Mutating a minibinder against a cyclophilin-like protein

The starting design was a 63-residue minibinder that laid two helices and an N-terminal loop against its target, a cyclophilin-like domain-containing protein from Bacillota. All structures and outcomes here were computed, and none was confirmed by experiment.

Target: MKKKFFVFLILVGLGTVLLRNENTQTQKERGENEMKKITLKIGNREFTAHLENNETVTEWMNLLPLTIEMEDYSGFEKVGSLTMNLSRNDHQTTTKPGDIVLYNGNQIVIFYGSNSWSYTKIGAIDDMSGWKETLGNGNVIVTFSAKEDNQ

Starting binder: SDLNLPFTENDRKDLLQHKALAEEAAANEGSLTEEEKKKAAWYEKAYKHLQKKLEKQIEREQQ

Folding the sequences together gives this model.
């Protein structure tokens, strides 16, 4: 027996036909609003993040790949400056560890703690394992790259 | 660096707001929790960054 056949049988059960039809409609809608992903490379570690679907993210993706030295702010975030302004869509936000935002149109911020302020949401880290430890207490160099899996 | 970007009306608004919040925290320093102290330090760092951006704008306008 092929492993592929058994996996499909276990995963989908009685809903196979319904999932196929919904997947076709969902795939079309998702094709119009395709979710984007990036990779953050920090020292020997690599993290994946999912991105929001907004104009700011579209503009930021055009800057990638991008290597930024990021400064620690107040023990809860790292801040890196851009050399240009991106589009802003700021909202009052209470951030959580793993959040990635744009501050003031021109600074990329990654969180390992929390802050409440007006930000444009960019995305969030998918798997937080080792995130805080990798960022550490001081400045950190982060390389942001587009993830090619879905493109 | 963002310091070389134009100083905007949004920058002025943010500068004033961060400064006011940092000054409020300083006036209450004896009663701040550790989390409030971190937030106060954030306000001050953000304010001073924008102040430096303004100073660079003034320098460019004197050229």

In the binder's loop, Asp2 and Leu5 met the target around Ser81 to Met84 and Asn106. The first helix rested Gln17, His18 and Leu21 against the target's Trp117. The second set Trp42 among the target's Tyr73, Phe76, Tyr103 and Trp117, while Lys45 formed a salt bridge with its Glu71.

Each round mutated the template, meaning the best design so far, and was compared with it. Below, residues numbered up to 63 are the binder's, and higher numbers belong to the target.

Round 1 paired Asp2Tyr with Lys45Ser, and predicted binding was far weaker. Asp2 had hydrogen-bonded to the target's Ser81 and Leu82, and Lys45 had reached Glu71 from the second helix. The variant could not be placed reliably, so the cost of a bulky ring in the loop could not be separated from that of a missing charge.

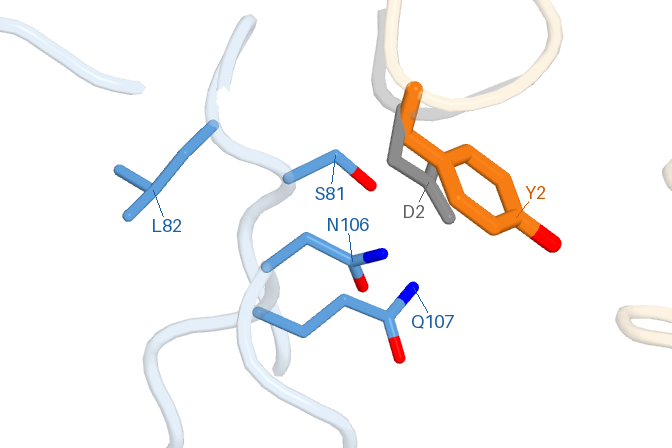
Asp2Tyr near Ser81, Leu82 and Asn106, with the old side chain gray, the new one orange and target residues blue. In every panel, a dashed line is a polar contact in that particular model; the description keeps to bonds found in a majority of the models.

Lys13Glu and Ala46Lys came in round 2, where the modelled interface improved greatly. Position 13, in the first helix, made no steady contact with either side chain. In the second helix, Ala46 had only grazed the target's Tyr73 and Tyr103, whereas lysine lay against both rings and hydrogen-bonded to Gln107. A long hydrocarbon stem with a polar tip plausibly suited that spot, although the two mutations were not tested apart. Both entered the template.

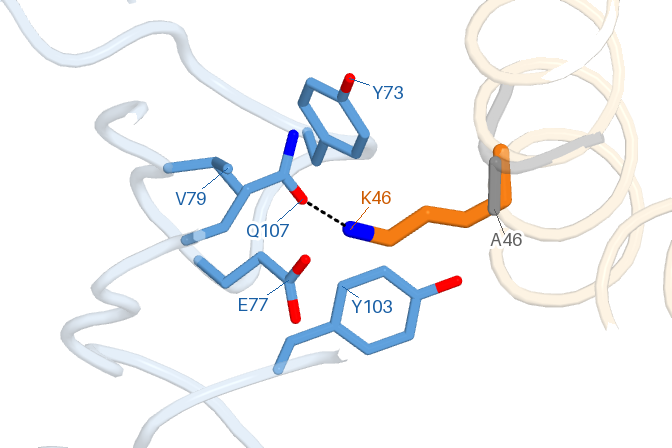
Ala46Lys with the target's Tyr73, Glu77, Tyr103 and Gln107.

With Asp2Asn and Lys53Arg in round 3, predicted binding weakened. Asparagine stayed beside the target's Ser81 and bonded to the Leu82 backbone, but lost aspartate's hydrogen bond to Ser81 and its contact with Asn106. Arg53, like the lysine before it, hardly reached the target. The loop seemed the likelier cause, since a neutral amide accepts hydrogen bonds less strongly than a carboxylate.

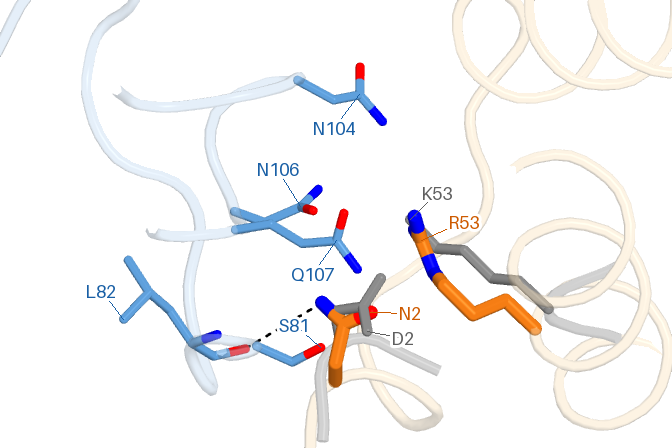
Asp2Asn and Lys53Arg with the target's Ser81, Leu82, Asn104 and Asn106.

Round 4 tried His18Leu and Trp42Arg, and the modelled interface deteriorated sharply. His18 had leaned on the target's Tyr103 and Trp117, while Trp42 had nestled among Tyr73, Phe76 and Trp117 and hydrogen-bonded to Glu77. No dependable binding arrangement emerged, perhaps because two rings had been taken from an aromatic patch at once.

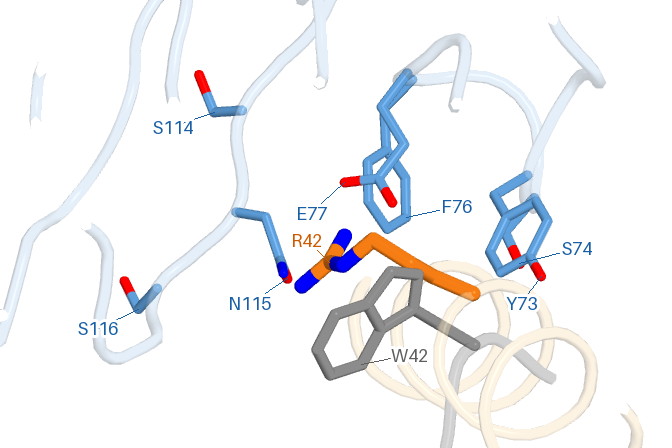
Trp42Arg overlaid on the template's pose, near the target's Tyr73, Phe76 and Glu77.

Trp42Leu and Leu50Tyr, in round 5, gave much weaker predicted binding. Leu50 had only brushed the target's Asn104, so it had little contact to lose, and the variant's position was too uncertain to show what tyrosine did there. Leucine at 42 is greasy but has neither tryptophan's broad face nor its hydrogen-bond donor, which may have mattered.

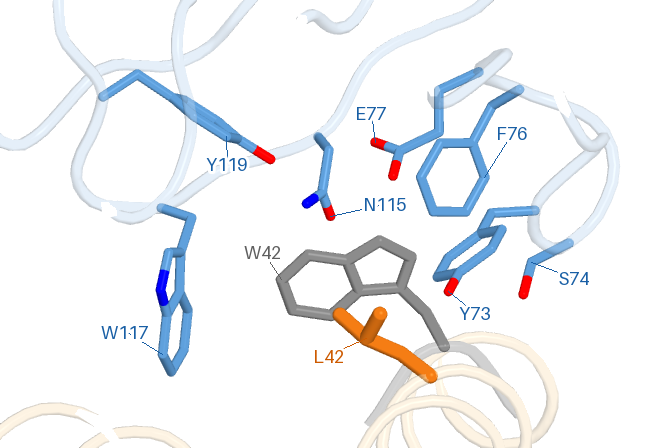
Trp42Leu overlaid on the template's pose, beside the target's Tyr73, Phe76 and Trp117.

In round 6, Lys39Gln and Trp42Tyr weakened predicted binding. Tyrosine kept the contacts with the target's Tyr73 and Phe76 and the hydrogen bond to Glu77, adding one to Asn115, but it no longer touched Trp117. Gln39 still bonded to Asn115 while losing lysine's bond to the Ser116 backbone. A polar aromatic ring at 42 apparently did part of tryptophan's job.

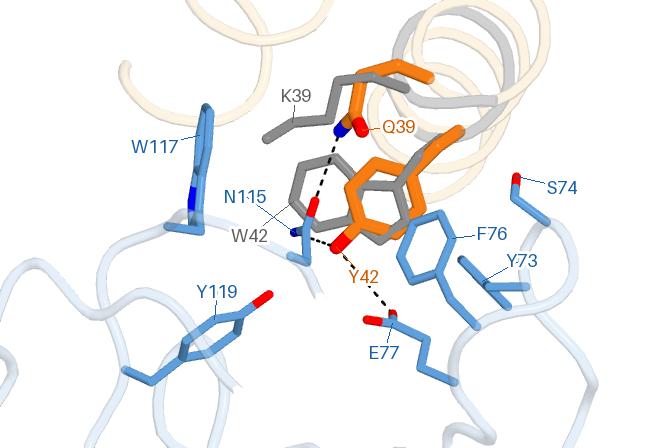
Trp42Tyr and Lys39Gln with the target's Tyr73, Phe76, Glu77, Asn115 and Trp117.

The modelled interface deteriorated with Asp11Glu and Lys38Phe in round 7. In the first helix, the longer acid moved its hydrogen bond from the target's Asn104 to Asn106, and neighbouring Asn10 lost its own bond to Asn104. Phe38 made a backbone hydrogen bond to Ser74 but gave up lysine's contact with Phe76, so the added ring found no aromatic partner.

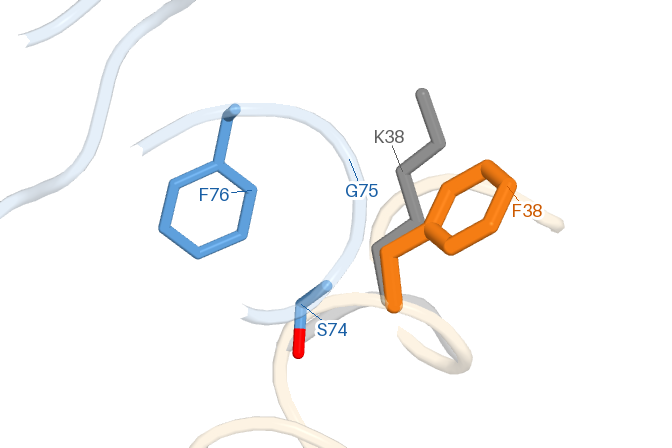
Lys38Phe beside the target's Ser74, Gly75 and Phe76.

Round 8 introduced His18Phe and Leu50Phe, and predicted binding was stronger. Phe18 touched the target's Tyr103 and Trp117 just as histidine had, but with a less polar ring. Phe50 settled against Tyr103 and Asn104, where leucine had scarcely made contact. Covering Tyr103 more fully may have outweighed the loss of its hydrogen bond with Asp14, though neither mutation could be credited alone. The template took on both.

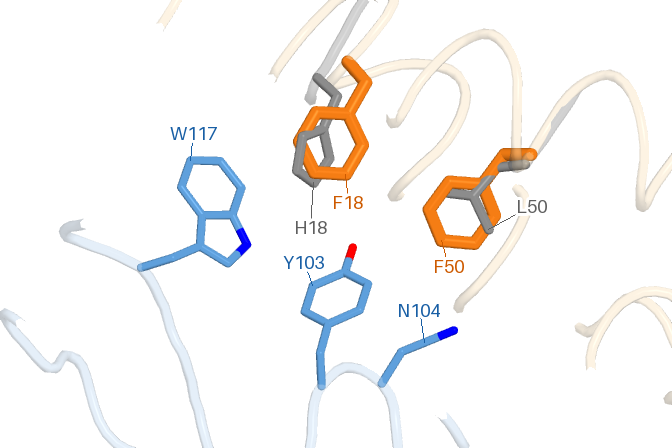
His18Phe and Leu50Phe with the target's Tyr103, Asn104 and Trp117.

Asp14His and Trp42Leu followed in round 9, and predicted binding fell steeply. Asp14 had been only in glancing contact with the target's Tyr103 and Asn104, whereas Trp42 still occupied the aromatic patch. The variant found no convincing placement. Leucine at 42 had now done this with different partner mutations, pointing to the missing tryptophan as the common cause.

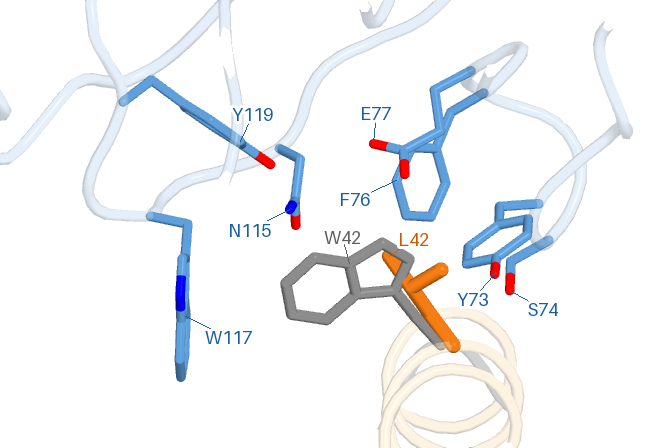
Trp42Leu overlaid on the template's pose, among the target's Tyr73, Phe76, Glu77 and Trp117.

For Ser1Arg and Asp11Glu in round 10, predicted binding was weaker. Arginine, like serine, merely skimmed the target's Ser81 to Thr83, and this time Glu11 kept the bond to Asn104. Farther away, Leu21 left Trp117 and His49 lost its bond to Gln107. The mutated residues' own contacts did not explain the decline.

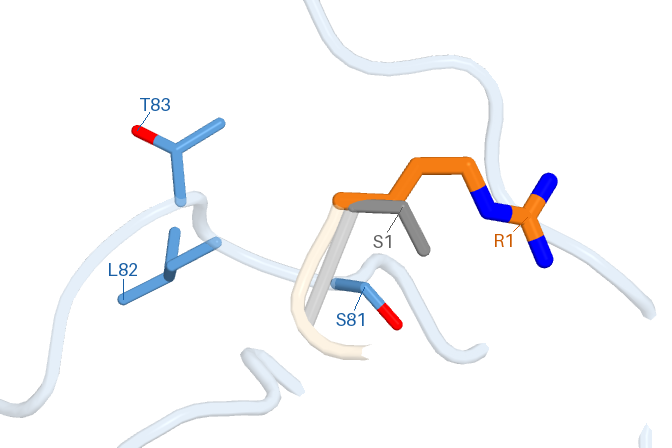
Ser1Arg near the target's Ser81, Leu82 and Thr83, with the old binder overlaid on the new pose.

Round 11 combined Lys45Ile with Phe50Leu, leaving predicted binding essentially unchanged. Isoleucine gave up the salt bridge to the target's Glu71 and lay against Tyr73 and Ser74, while Leu50 made no steady contact. Trp42 also lost some contacts, but Lys46 gained a salt bridge to Glu77 and Asp2 a hydrogen bond to Gln107, which may have compensated. The Glu71 bridge thus looked dispensable in this setting. The template stayed as it was.

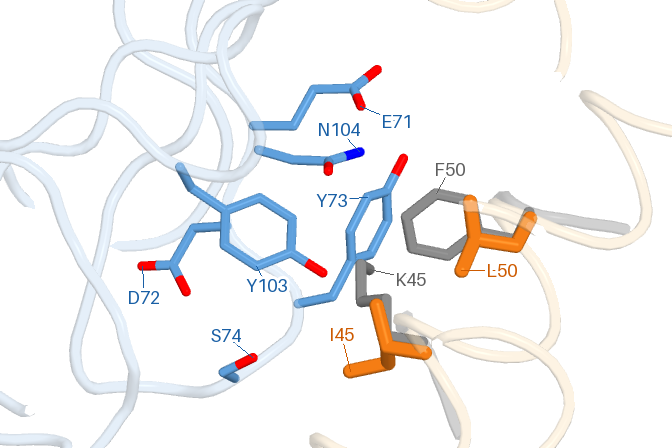
Lys45Ile and Phe50Leu with the target's Glu71, Tyr73, Ser74, Tyr103 and Asn104.

When round 12 made Lys46Glu and Phe50Leu, the modelled interface deteriorated badly. Glutamate still touched the target's Tyr73 and Tyr103, but hydrogen-bonded to Tyr103 instead of Gln107. Leu50 again lacked a steady contact, and Asp2 let go of Ser81 and Leu82. Since Phe50Leu had been tolerated in round 11, suspicion fell on position 46, where a negative charge would sit uneasily near the target's Glu77.

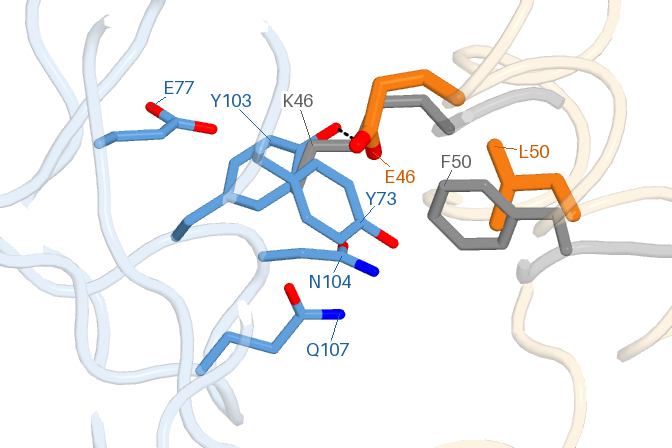
Lys46Glu and Phe50Leu with the target's Tyr73, Glu77, Tyr103 and Gln107.

Predicted binding was far weaker after Tyr43Leu and Lys45Arg in round 13. Tyr43 had rested against the target's Trp117, and Lys45 against Glu71 and Tyr73, but the variant had no trustworthy placement to compare. Arginine keeps the charge, and position 45 had accepted isoleucine, so losing the ring at 43 was the more likely problem. Arginine's bulk could not be ruled out.

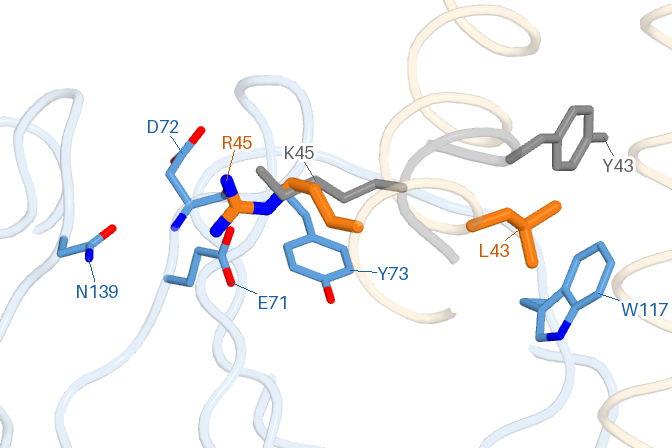
Lys45Arg and Tyr43Leu overlaid on the template's pose, near the target's Glu71, Tyr73 and Trp117.

Round 14 brought Ser1Ala and Leu5Ala, with a large drop in predicted binding. Leu5 had tucked against the target's Thr83, Met84 and Asn106, while alanine held no steady contact. The binder shifted, leaving Ala1 faintly touching Glu69 and breaking the bonds from Asp2 to Leu82 and from Asp11 to Asn104. Leucine's hydrophobic bulk probably helped pin the loop in place.

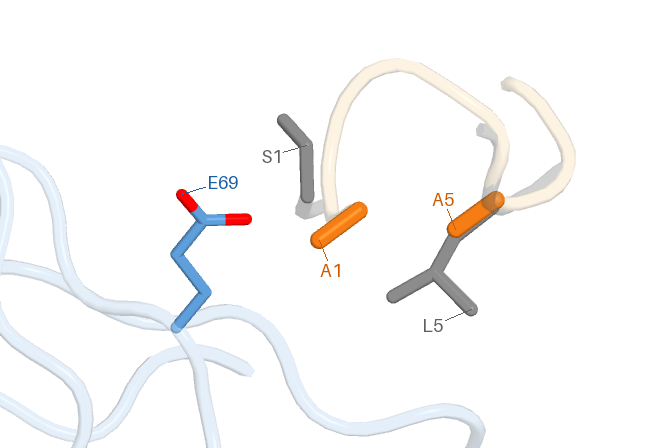
Leu5Ala and Ser1Ala with the target's Glu69, the old binder overlaid on the new pose.

Ser1Pro and Phe50His made no appreciable difference to the modelled interface in round 15. Proline sat more closely against the target's Ser81 and Thr83 than serine had. Histidine kept a ring against Tyr103 and added a hydrogen bond to it, but lost the Asn104 contact. Both positions seemed to allow some variety, and the template was retained.

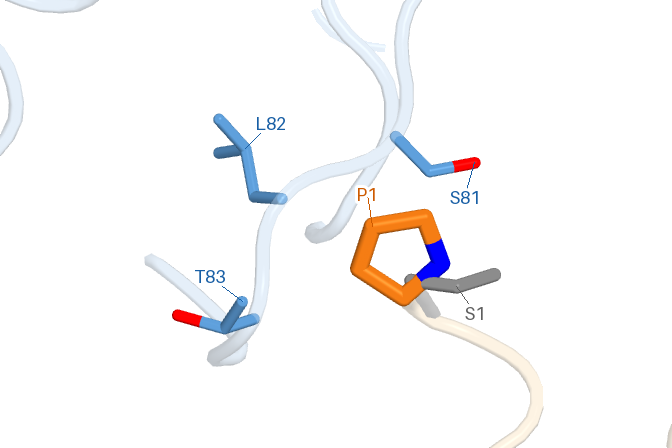
Ser1Pro beside the target's Ser81, Leu82 and Thr83.

In round 16, Lys38Met and Lys46Leu made predicted binding much weaker. Met38 touched the target's Gly75 in place of Phe76. Leu46 kept contact with Tyr73 and Tyr103 but could not hydrogen-bond to Gln107, and the backbone bond between Asp2 and Leu82 disappeared. Touching the tyrosines was apparently not enough at 46, although the simultaneous change at 38 clouded that reading.

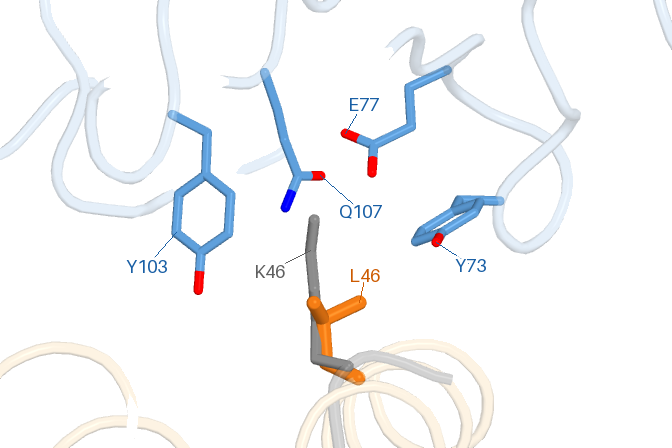
Lys46Leu with the target's Tyr73, Glu77, Tyr103 and Gln107.

Round 17 tested Asp2Glu with Ala41Ile, and the modelled interface deteriorated. Glu2 preserved the charge and the backbone bond to the target's Leu82, but lost the hydrogen bond to Ser81. In the second helix, Ile41 pressed against Ser74, which alanine had hardly reached, without a net benefit. Together with round 3, this suggested that both length and charge mattered at position 2.

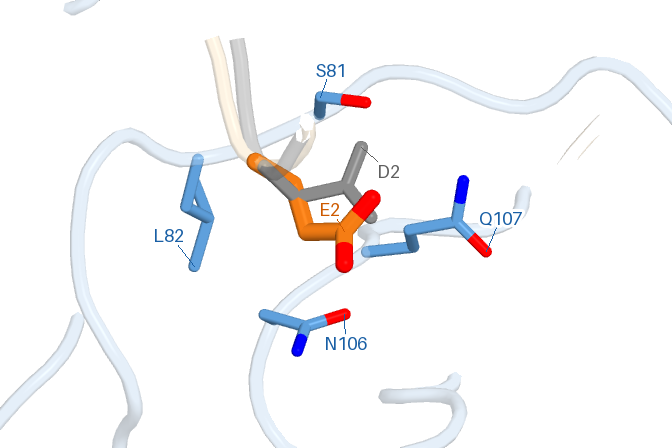
Asp2Glu near the target's Ser81, Leu82, Asn106 and Gln107.

Leu5Ser and Phe18Leu, in round 18, sharply reduced predicted binding. Leu5 had held the loop against the target's Thr83 and Met84, and Phe18 had spanned Tyr103 and Trp117. With a small polar residue at one site and no ring at the other, the binder could not be positioned with any certainty. Either loss might have been responsible.

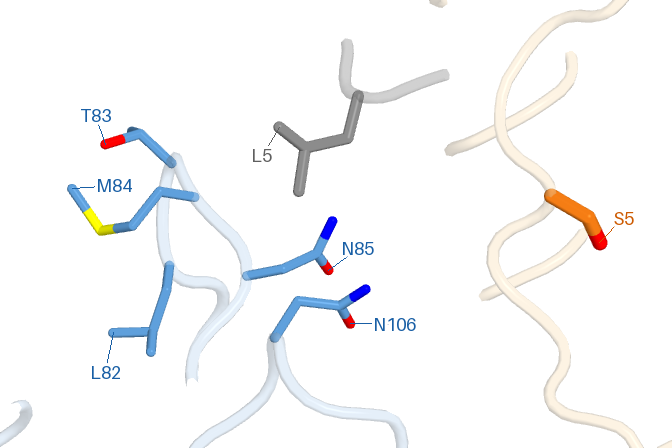
Leu5Ser overlaid on the template's pose, beside the target's Thr83, Met84 and Asn106.

Round 19 joined Phe18Leu to Lys46Leu, and predicted binding was far weaker. Leu18 kept the target's Trp117 but lost Tyr103, while Leu46 kept Tyr103 but lost Tyr73 and the Gln107 bond. Asp2 also lost its backbone bond to Leu82. Each leucine seemed too short to bridge the residues its predecessor had linked.

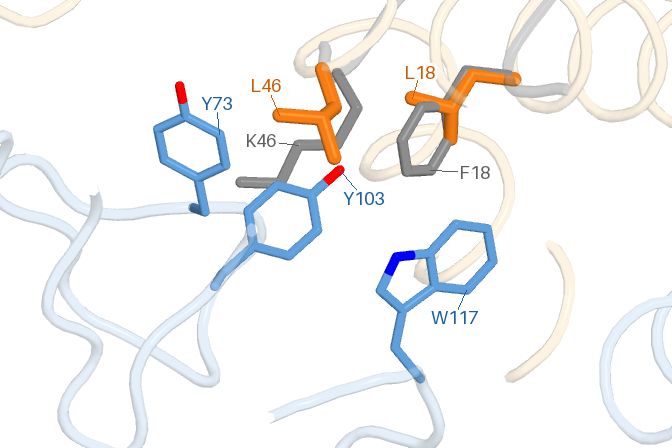
Lys46Leu and Phe18Leu with the target's Tyr73, Tyr103 and Trp117, the old binder overlaid on the new pose.

The best design was the template from round 8, carrying Lys13Glu, His18Phe, Ala46Lys and Leu50Phe. Its modelled interface was confidently placed, and its predicted binding was far stronger than that of the starting design.

Final binder: SDLNLPFTENDREDLLQFKALAEEAAANEGSLTEEEKKKAAWYEKKYKHFQKKLEKQIEREQQ

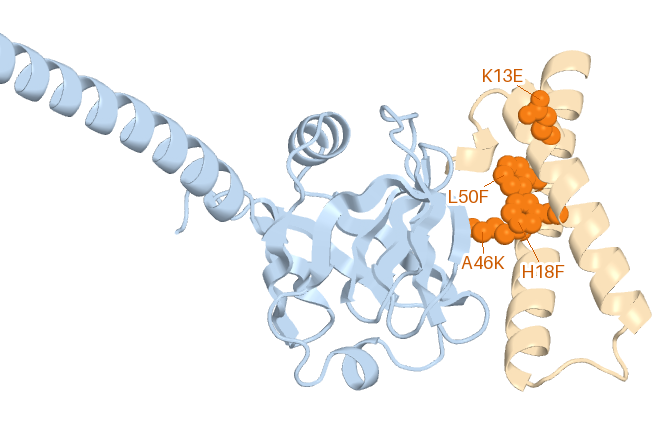
The final complex, with the target pale blue, the binder pale orange and side chains that differ from the start as orange spheres.

Because mutations came in pairs, the lessons for single positions remain inferences. The predictions favor a binder that covers the target's aromatic patch of Tyr73, Phe76, Tyr103 and Trp117 with rings of its own: tryptophan at 42, which also bonds to Glu77, phenylalanine at 18 and probably tyrosine at 43. At 46 they favor lysine, long enough to lie across both target tyrosines and able to donate a hydrogen bond to Gln107. In the loop, they favor a short acid at 2 for Ser81 and a bulky hydrophobic residue at 5 for Thr83 and Met84.

Around that core, the predictions lean toward keeping Asp11, Lys38 and Lys39, while positions 1, 45 and 50 allow some choice. They disfavor replacing the rings at 18, 42 or 43 with leucine, putting an acid or leucine at 46, swapping out Asp2 and shrinking Leu5.